Editing a minibinder against a cupin from Sulfurifustis variabilis

The binder covered a surface of the Sulfurifustis variabilis cupin made mostly of loops, with a small contribution from strands. Prolines and other nonpolar side chains lay there among acidic and polar ones. The 63-residue minibinder met this surface mainly through its second helix, with some help from its first. All structures and outcomes described here were computed, and none was measured in an experiment.

Target sequence: MVSTFRISALLLSGLFSALALAEAQSQERAFALTPDDPALKWGSCPEFMPKGCEIAVLNGDPSQPNADIFFKVPGGSAISRHWHTSPERMVLVSGELGVTYDEQETAILKPGMYAYGPAKLPHKAYCAEGAPCVLFIAFESPVDAVPTESAAKSSQ

Starting binder sequence: NKKEFLKKLEKLEKYLQKQYEKALKEAKKNPEKGEDIIEEFEAMSASHMEFFMMFHGPLLQEQ

The two are predicted to dock like this:
Amino acid sequence: MVSTFRISALLLSGLFSALALAEAQSQERAFALTPDDPALKWGSCPEFMPKGCEIAVLNGDPSQPNADIFFKVPGGSAISRHWHTSPERMVLVSGELGVTYDEQETAILKPGMYAYGPAKLPHKAYCAEGAPCVLFIAFESPVDAVPTESAAKSSQ
Amino acid sequence: NKKEFLKKLEKLEKYLQKQYEKALKEAKKNPEKGEDIIEEFEAMSASHMEFFMMFHGPLLQEQ
């Protein structure tokens, strides 16, 4: 009689512990948003980027792998030559963006177009006059942007 | 929130340490390019830290 009660109590405790751990693992929720969502927290860009440049983090930690951002610049902005440690998987949301990767022809991005930027491949861009360019970017590595012609090197 | 800031900083530091070890291995394979490889890592590391402060610096002012 005593042994049967002890076994039953241990089995129930084990099941509850397993269920609690399973529930703790499923905390992430799906969401959807647009670039004009008032909940977006738009921050500034590195100094080499054009005036009025803004970044909003959509998902993940941008200081860790696998973050998503919106990148926004005013119409008429020139984005100087730079590279990223990460590849960039991109969709243009609005505006018209000319992008020139080293030794490649300029690609003209229009809303809905996908672009892939290889890791460490230097490129420049120009947002056409008019509407701002808003670009969705998925990063594999932590978000960065390294200008290729620093003020010190370019002045030499 | 200082605790959250430091936790995120530690994660970035661990990532950068792994990237440094990769850069050293590559520099060893290519001694003639070693200085350029290390300069590229330093530029990447500086950019990651700049973006870290832009994204997470405000946590130092939260409760």

Each mutant was made from the running best, initially the starting binder, and compared with it. Edits always refer to binder residues.

1. F55P replaced a second-helix phenylalanine that rested against the target's I55, V57, P62 and V143. The predicted effect was negative. The proline only grazed target S44, the pose shifted, and binder K8 lost its salt bridge to target D61. Proline probably could not fill the nonpolar site, and it may also have strained the helix.

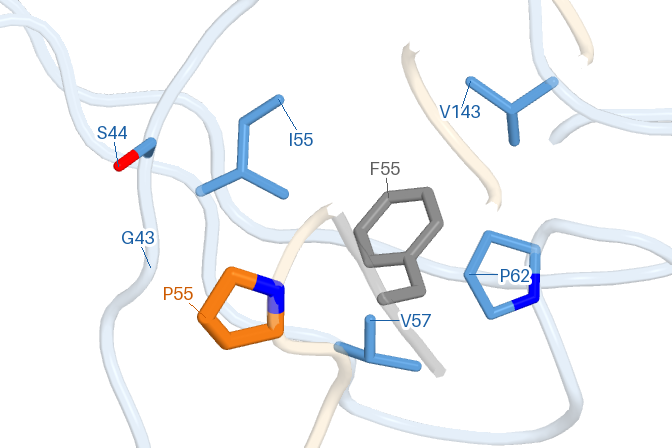
The F55P edit near target I55, V57, P62 and V143, with the old side chain in gray, the new one in orange and target residues in blue. Only one of the repeated predictions is pictured each time, with dashes for its possible hydrogen bonds; the description keeps to bonds found in a majority of the models.

2. Y15M and S47L were made together. The first-helix tyrosine had leaned on target P142, while the serine had hydrogen-bonded to the backbone of target A145. The pair had a strongly negative predicted effect, and the binder could no longer be placed with confidence. Leucine cannot make the serine's bond and may have been too bulky, but the two edits could not be judged separately.

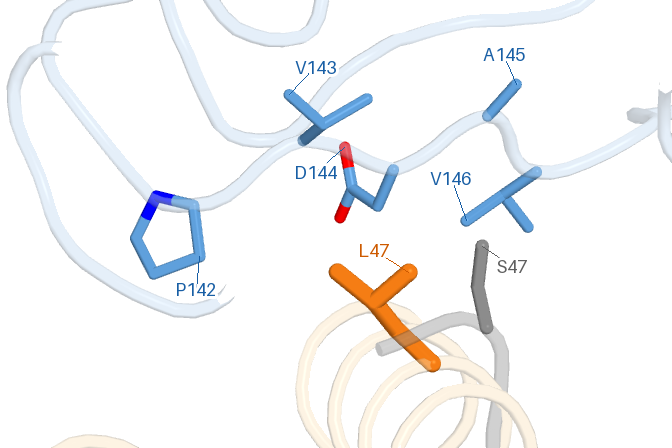
S47L beside target D144, A145 and V146, with the mutant laid onto the earlier design's pose.

3. K11E reversed the charge of a first-helix residue that only brushed target Q64. The predicted effect was neutral, and the edit was not kept. The glutamate touched Q64 just as lightly. Despite some rearranged contacts elsewhere, charge seemed to matter little at this peripheral position.

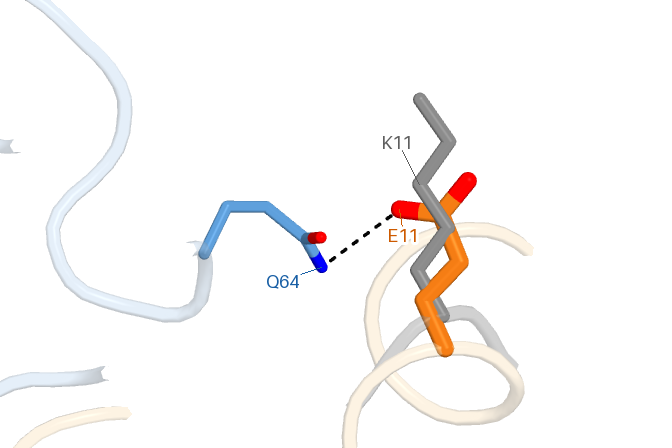
K11E beside target Q64.

4. H56R exchanged a histidine that was hydrogen-bonded to target D61 and S63. The effect was predicted to be strongly negative. Arginine formed a salt bridge with D61 but lost the bond to S63, suggesting that a compact side chain bridging both suited this loop better than a long, charged one.

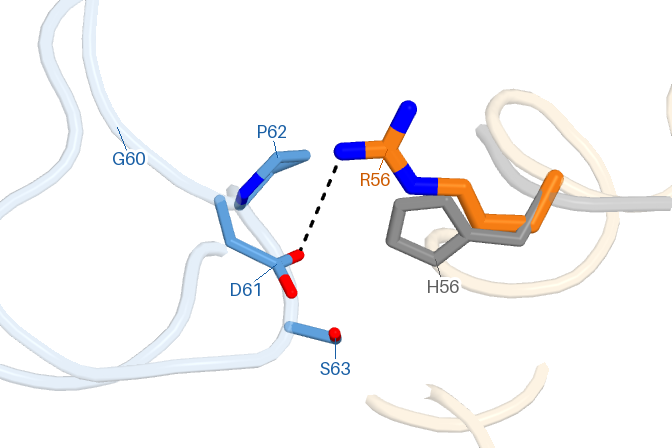
H56R beside target D61, P62 and S63.

5. K8E altered the lysine paired with target D61, and M44L altered a methionine lying against target T85. Together they made no appreciable predicted difference and were not retained. The glutamate placed a like charge near D61, while the leucine reached target W83 as well as T85. Either the salt bridge mattered little or the added packing offset its loss.

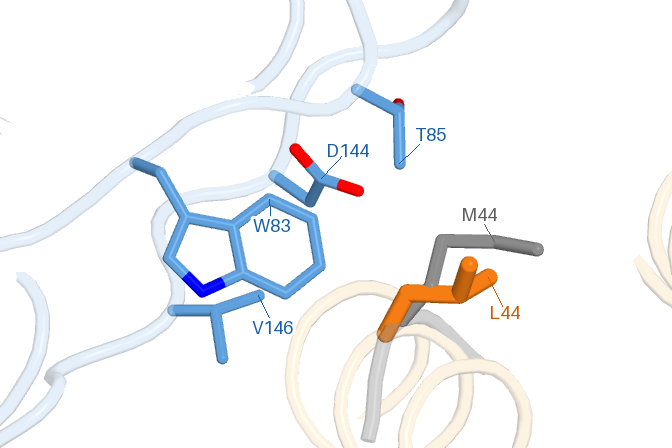
M44L near target W83 and T85.

6. A43L and M44K changed neighbors on the second helix, an alanine in faint contact with target V146 and the methionine against target T85. The predicted effect was positive, and this mutant became the running best. The leucine lightly touched target W83 and V146, and the lysine lay along W83 and T85, although near the like-charged target K120. Binder H48 lost its hydrogen bond to target D144. Broader coverage around W83 may have helped, but neither edit could be credited alone.

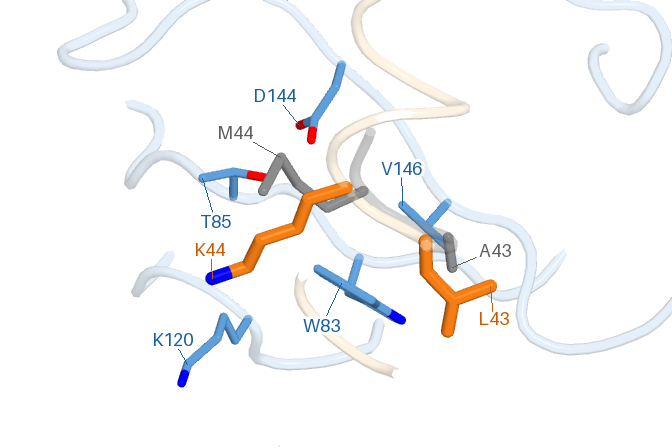
M44K and A43L near target W83, T85, K120 and V146.

7. F51E replaced a phenylalanine nestled among the target's P46, V143, D144 and A145. A large negative effect was predicted, with no reliable placement of the binder. The likely cause was the exchange of a well-packed ring for a negative charge in a mostly nonpolar site next to D144.

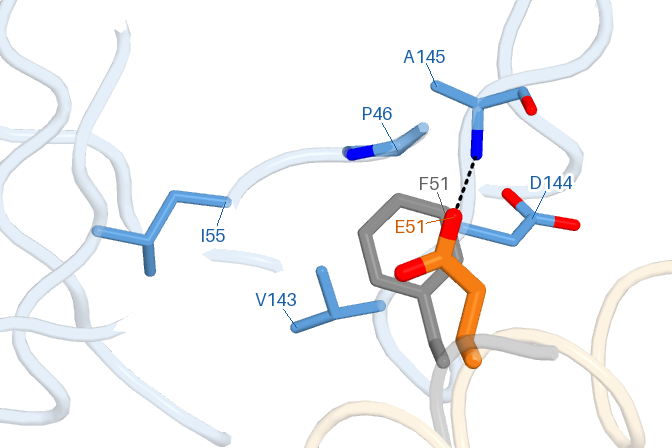
F51E among target P46, V143, D144 and A145.

8. E50M changed a glutamate that skimmed target P46 and E47, and F55Y added a hydroxyl to the ring contacting target I55, V57, P62 and V143. Their joint predicted effect was strongly negative. The methionine found no lasting contact. The tyrosine kept P62 and V143 and hydrogen-bonded to the V143 backbone, but left I55 and V57. The hydroxyl may have drawn the ring off these strand residues, though E50M could also have contributed.

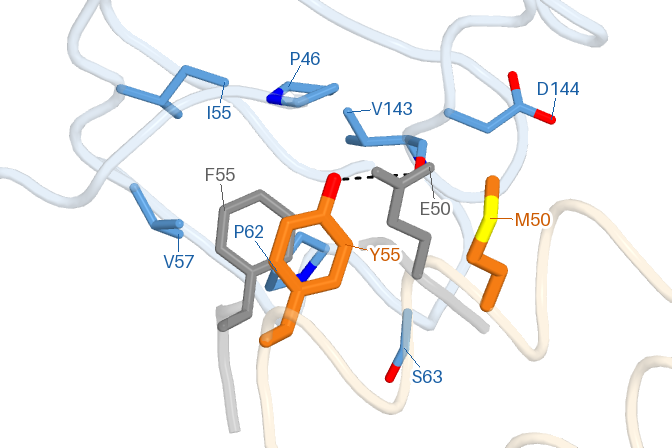
F55Y and E50M near target P46, I55, V57, P62 and V143.

9. L12G and Y15H both fell in the first helix, where the leucine had grazed target S63 and Q64 and the tyrosine had covered target P65 and P142. In the prediction, the effect was large and negative. Glycine kept only a faint contact with Q64, and histidine held P142 but not P65. Reduced proline coverage and a helix loosened by glycine were both plausible causes.

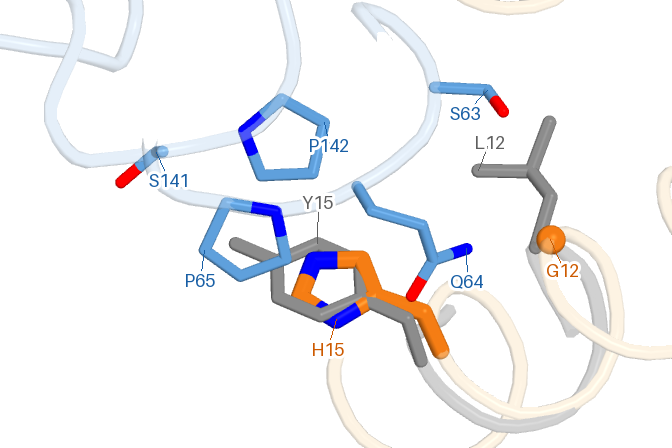
Y15H and L12G near target S63, Q64, P65 and P142.

10. L43F enlarged the leucine that lightly touched target W83 and V146. The predicted effect was negative. The ring settled against target A151 instead, perhaps because it fitted less well beside W83 and V146.

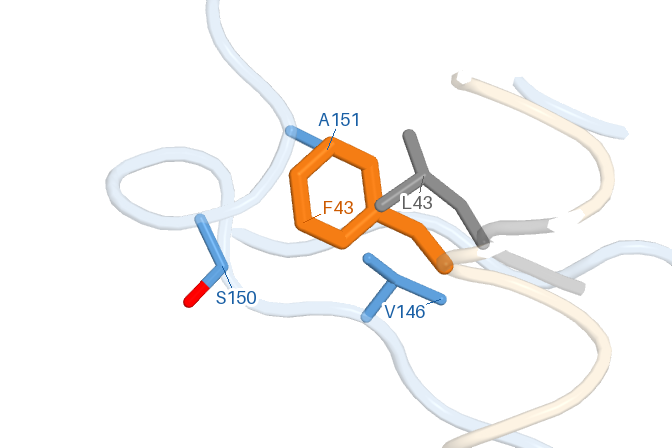
L43F near target V146, S150 and A151.

11. H56V substituted the histidine bonded to target D61 and S63. This edit carried a strongly negative predicted effect. Valine, whose side chain cannot form hydrogen bonds, hardly reached either residue. As with arginine, the loss of the bridge between them was the likely explanation.

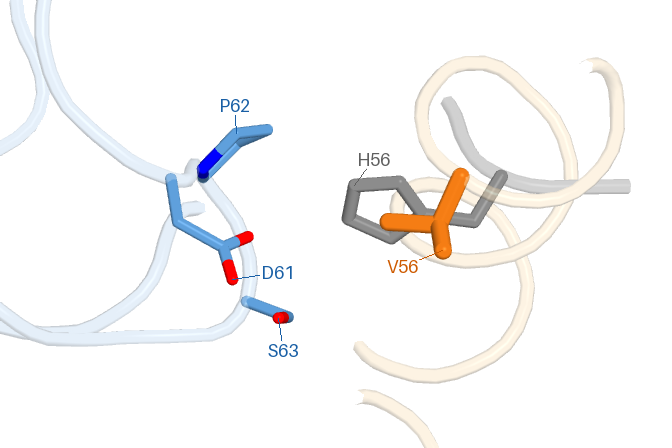
H56V beside target D61, P62 and S63.

12. L12Y enlarged the leucine at the edge of target S63 and Q64, while F55E replaced the ring against target I55, V57, P62 and V143. The predicted effect proved strongly negative. The tyrosine rested on S63, the glutamate kept only V57 and P62, and binder K44 lost contact with target W83 and T85. A charge in the nonpolar site was the likelier culprit, although it was not tested alone.

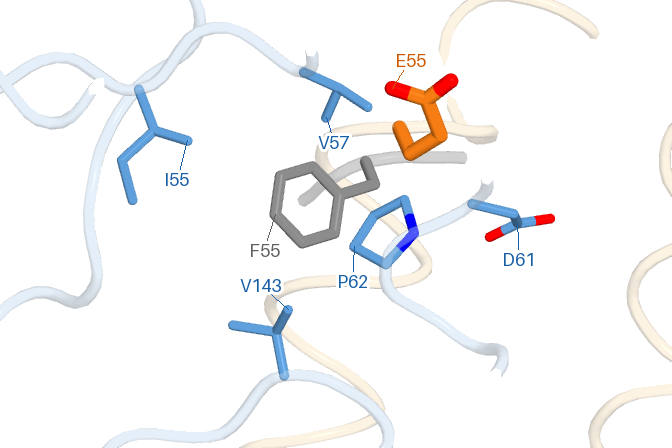
F55E among target I55, V57, P62 and V143.

13. K44R changed the lysine lying along target W83 and T85 near K120, and F52T changed a phenylalanine touching target S63. For this pair the predicted effect was negative. Arginine preserved the W83 and T85 contacts, and threonine gained a hydrogen bond to S63. These contacts did not explain the decline.

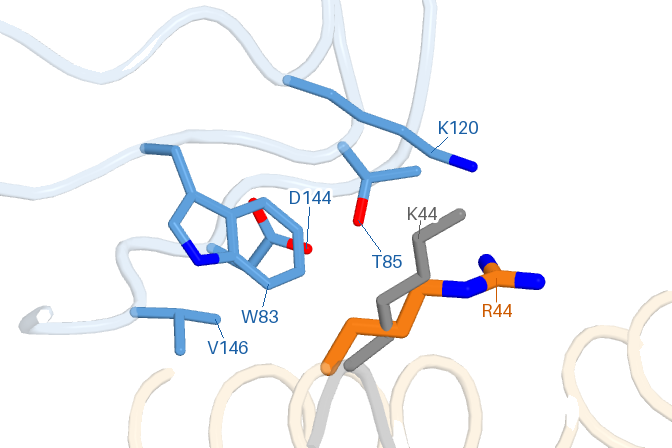
K44R near target W83, T85 and K120.

14. H48R replaced a second-helix histidine that lay against target P142 and D144. A positive effect was predicted, making this mutant the running best. Arginine kept those contacts, reached target T85, formed a salt bridge with D144, and hydrogen-bonded to target S141 and the P142 backbone. Its length and its several hydrogen-bond donors appeared well matched to this acidic, oxygen-rich loop.

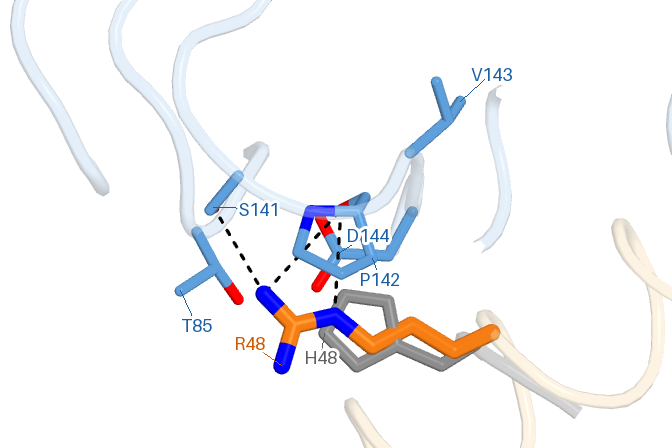
H48R among target T85, S141, P142 and D144.

15. K44Q removed the charge from the side chain lying along target W83 and T85. The predicted effect was positive, and the edit was carried into the running best. Glutamine retained both contacts and added a hydrogen bond to T85. That bond probably helped, as may the removal of a positive charge close to binder R48 and target K120.

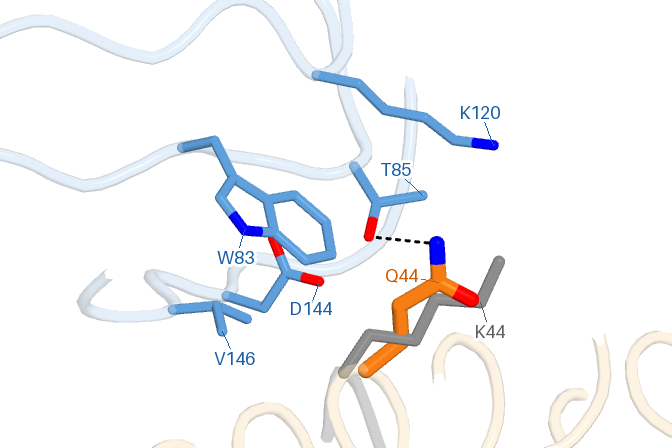
K44Q near target W83, T85 and K120.

16. Q44N shortened the glutamine that touched target W83 and bonded to T85, and F52T replaced a phenylalanine now only brushing target S63. The combination had a negative predicted effect. Asparagine kept the W83 contact and the hydrogen bond but no longer packed against T85, while threonine again bonded to S63. The shorter reach may have mattered, but F52T, shared with mutant 13, could have accounted for both declines.

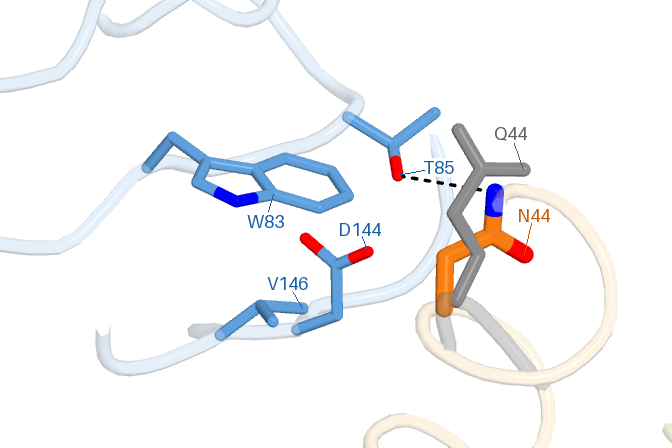
Q44N near target W83 and T85, with the old binder laid onto the new pose.

17. F51G removed the side chain seated among target P46, V143, D144 and A145. Its predicted effect was strongly negative. Glycine made no persistent contact, and the hydrogen bonds from binder Q44 to target T85 and from binder S47 to target A145 disappeared. Together with F51E, this suggested that the ring anchored the surrounding interface.

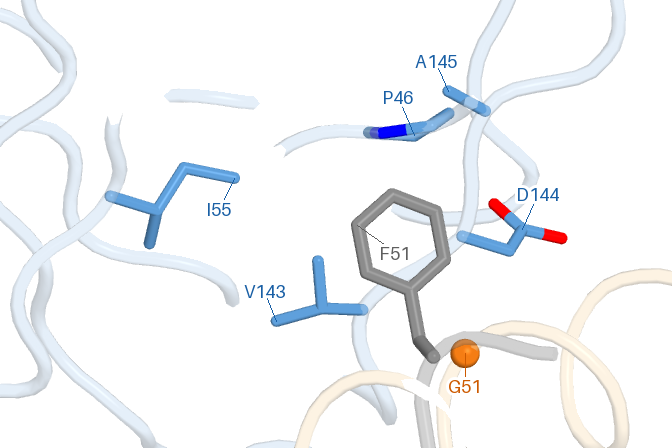
F51G among target P46, V143, D144 and A145.

18. Q44M restored the starting methionine in place of the glutamine engaged with target W83 and T85. The effect was predicted to be negative. Methionine still touched T85 but lost both the hydrogen bond and W83, supporting the inference that glutamine suited this spot by combining packing with a polar tip.

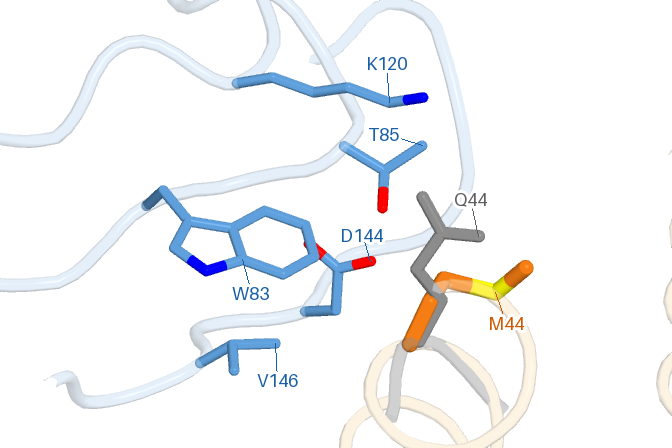
Q44M near target W83 and T85.

19. M54H replaced a second-helix methionine resting on target C45 and P46. The predicted effect was negligible, so the running best stood. Histidine kept both contacts and added hydrogen bonds to the side chain and backbone of target S44. These bonds may simply have replaced ones otherwise made with water.

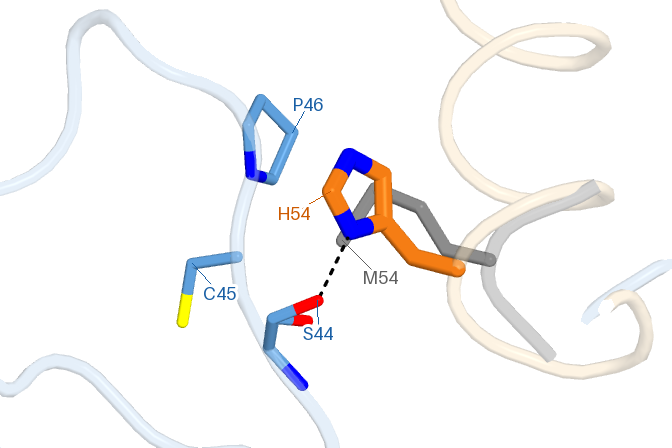
M54H beside target S44, C45 and P46.

The best design overall was mutant 15, which differed from the start by A43L, M44Q and H48R. Its predicted improvement over the starting binder was large, and its interface was modelled with confidence.

Final binder sequence: NKKEFLKKLEKLEKYLQKQYEKALKEAKKNPEKGEDIIEEFELQSASRMEFFMMFHGPLLQEQ

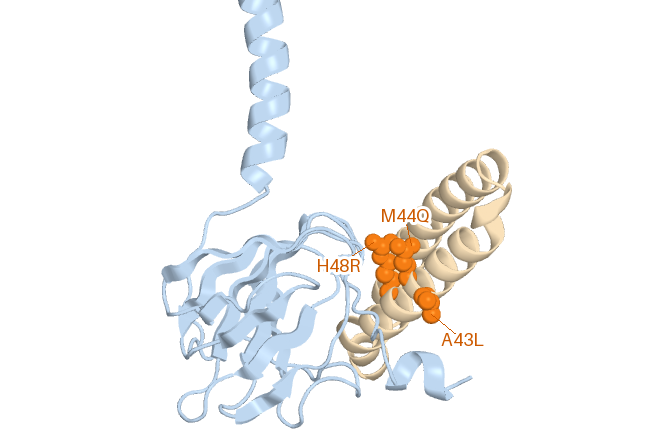
The final complex, with the target in pale blue, the binder in pale orange and the side chains that differ from the start as orange spheres.

Against this target, the predictions favored a nonpolar core of binder F51 and F55, covering the target's P46, I55, V57, P62 and V143. Around it they favored precisely placed polar side chains: H56 bridging target D61 and S63, R48 engaging target S141, P142 and D144, and Q44 lying against target W83 while bonding to T85. Leucine was preferred to phenylalanine at binder position 43. Binder S47, bonded to the target's A145 backbone, and Y15, covering the target's P65 and P142, also seemed worth keeping, although each was changed only alongside another edit. Binder positions 11 and 54 tolerated the substitutions tried.

The predictions disfavored shrinking or charging either core phenylalanine, and replacing H56 with arginine or valine. An added hydrogen bond or salt bridge was not enough in itself, and the favorable ones came where the side chain also kept its existing contacts with the target.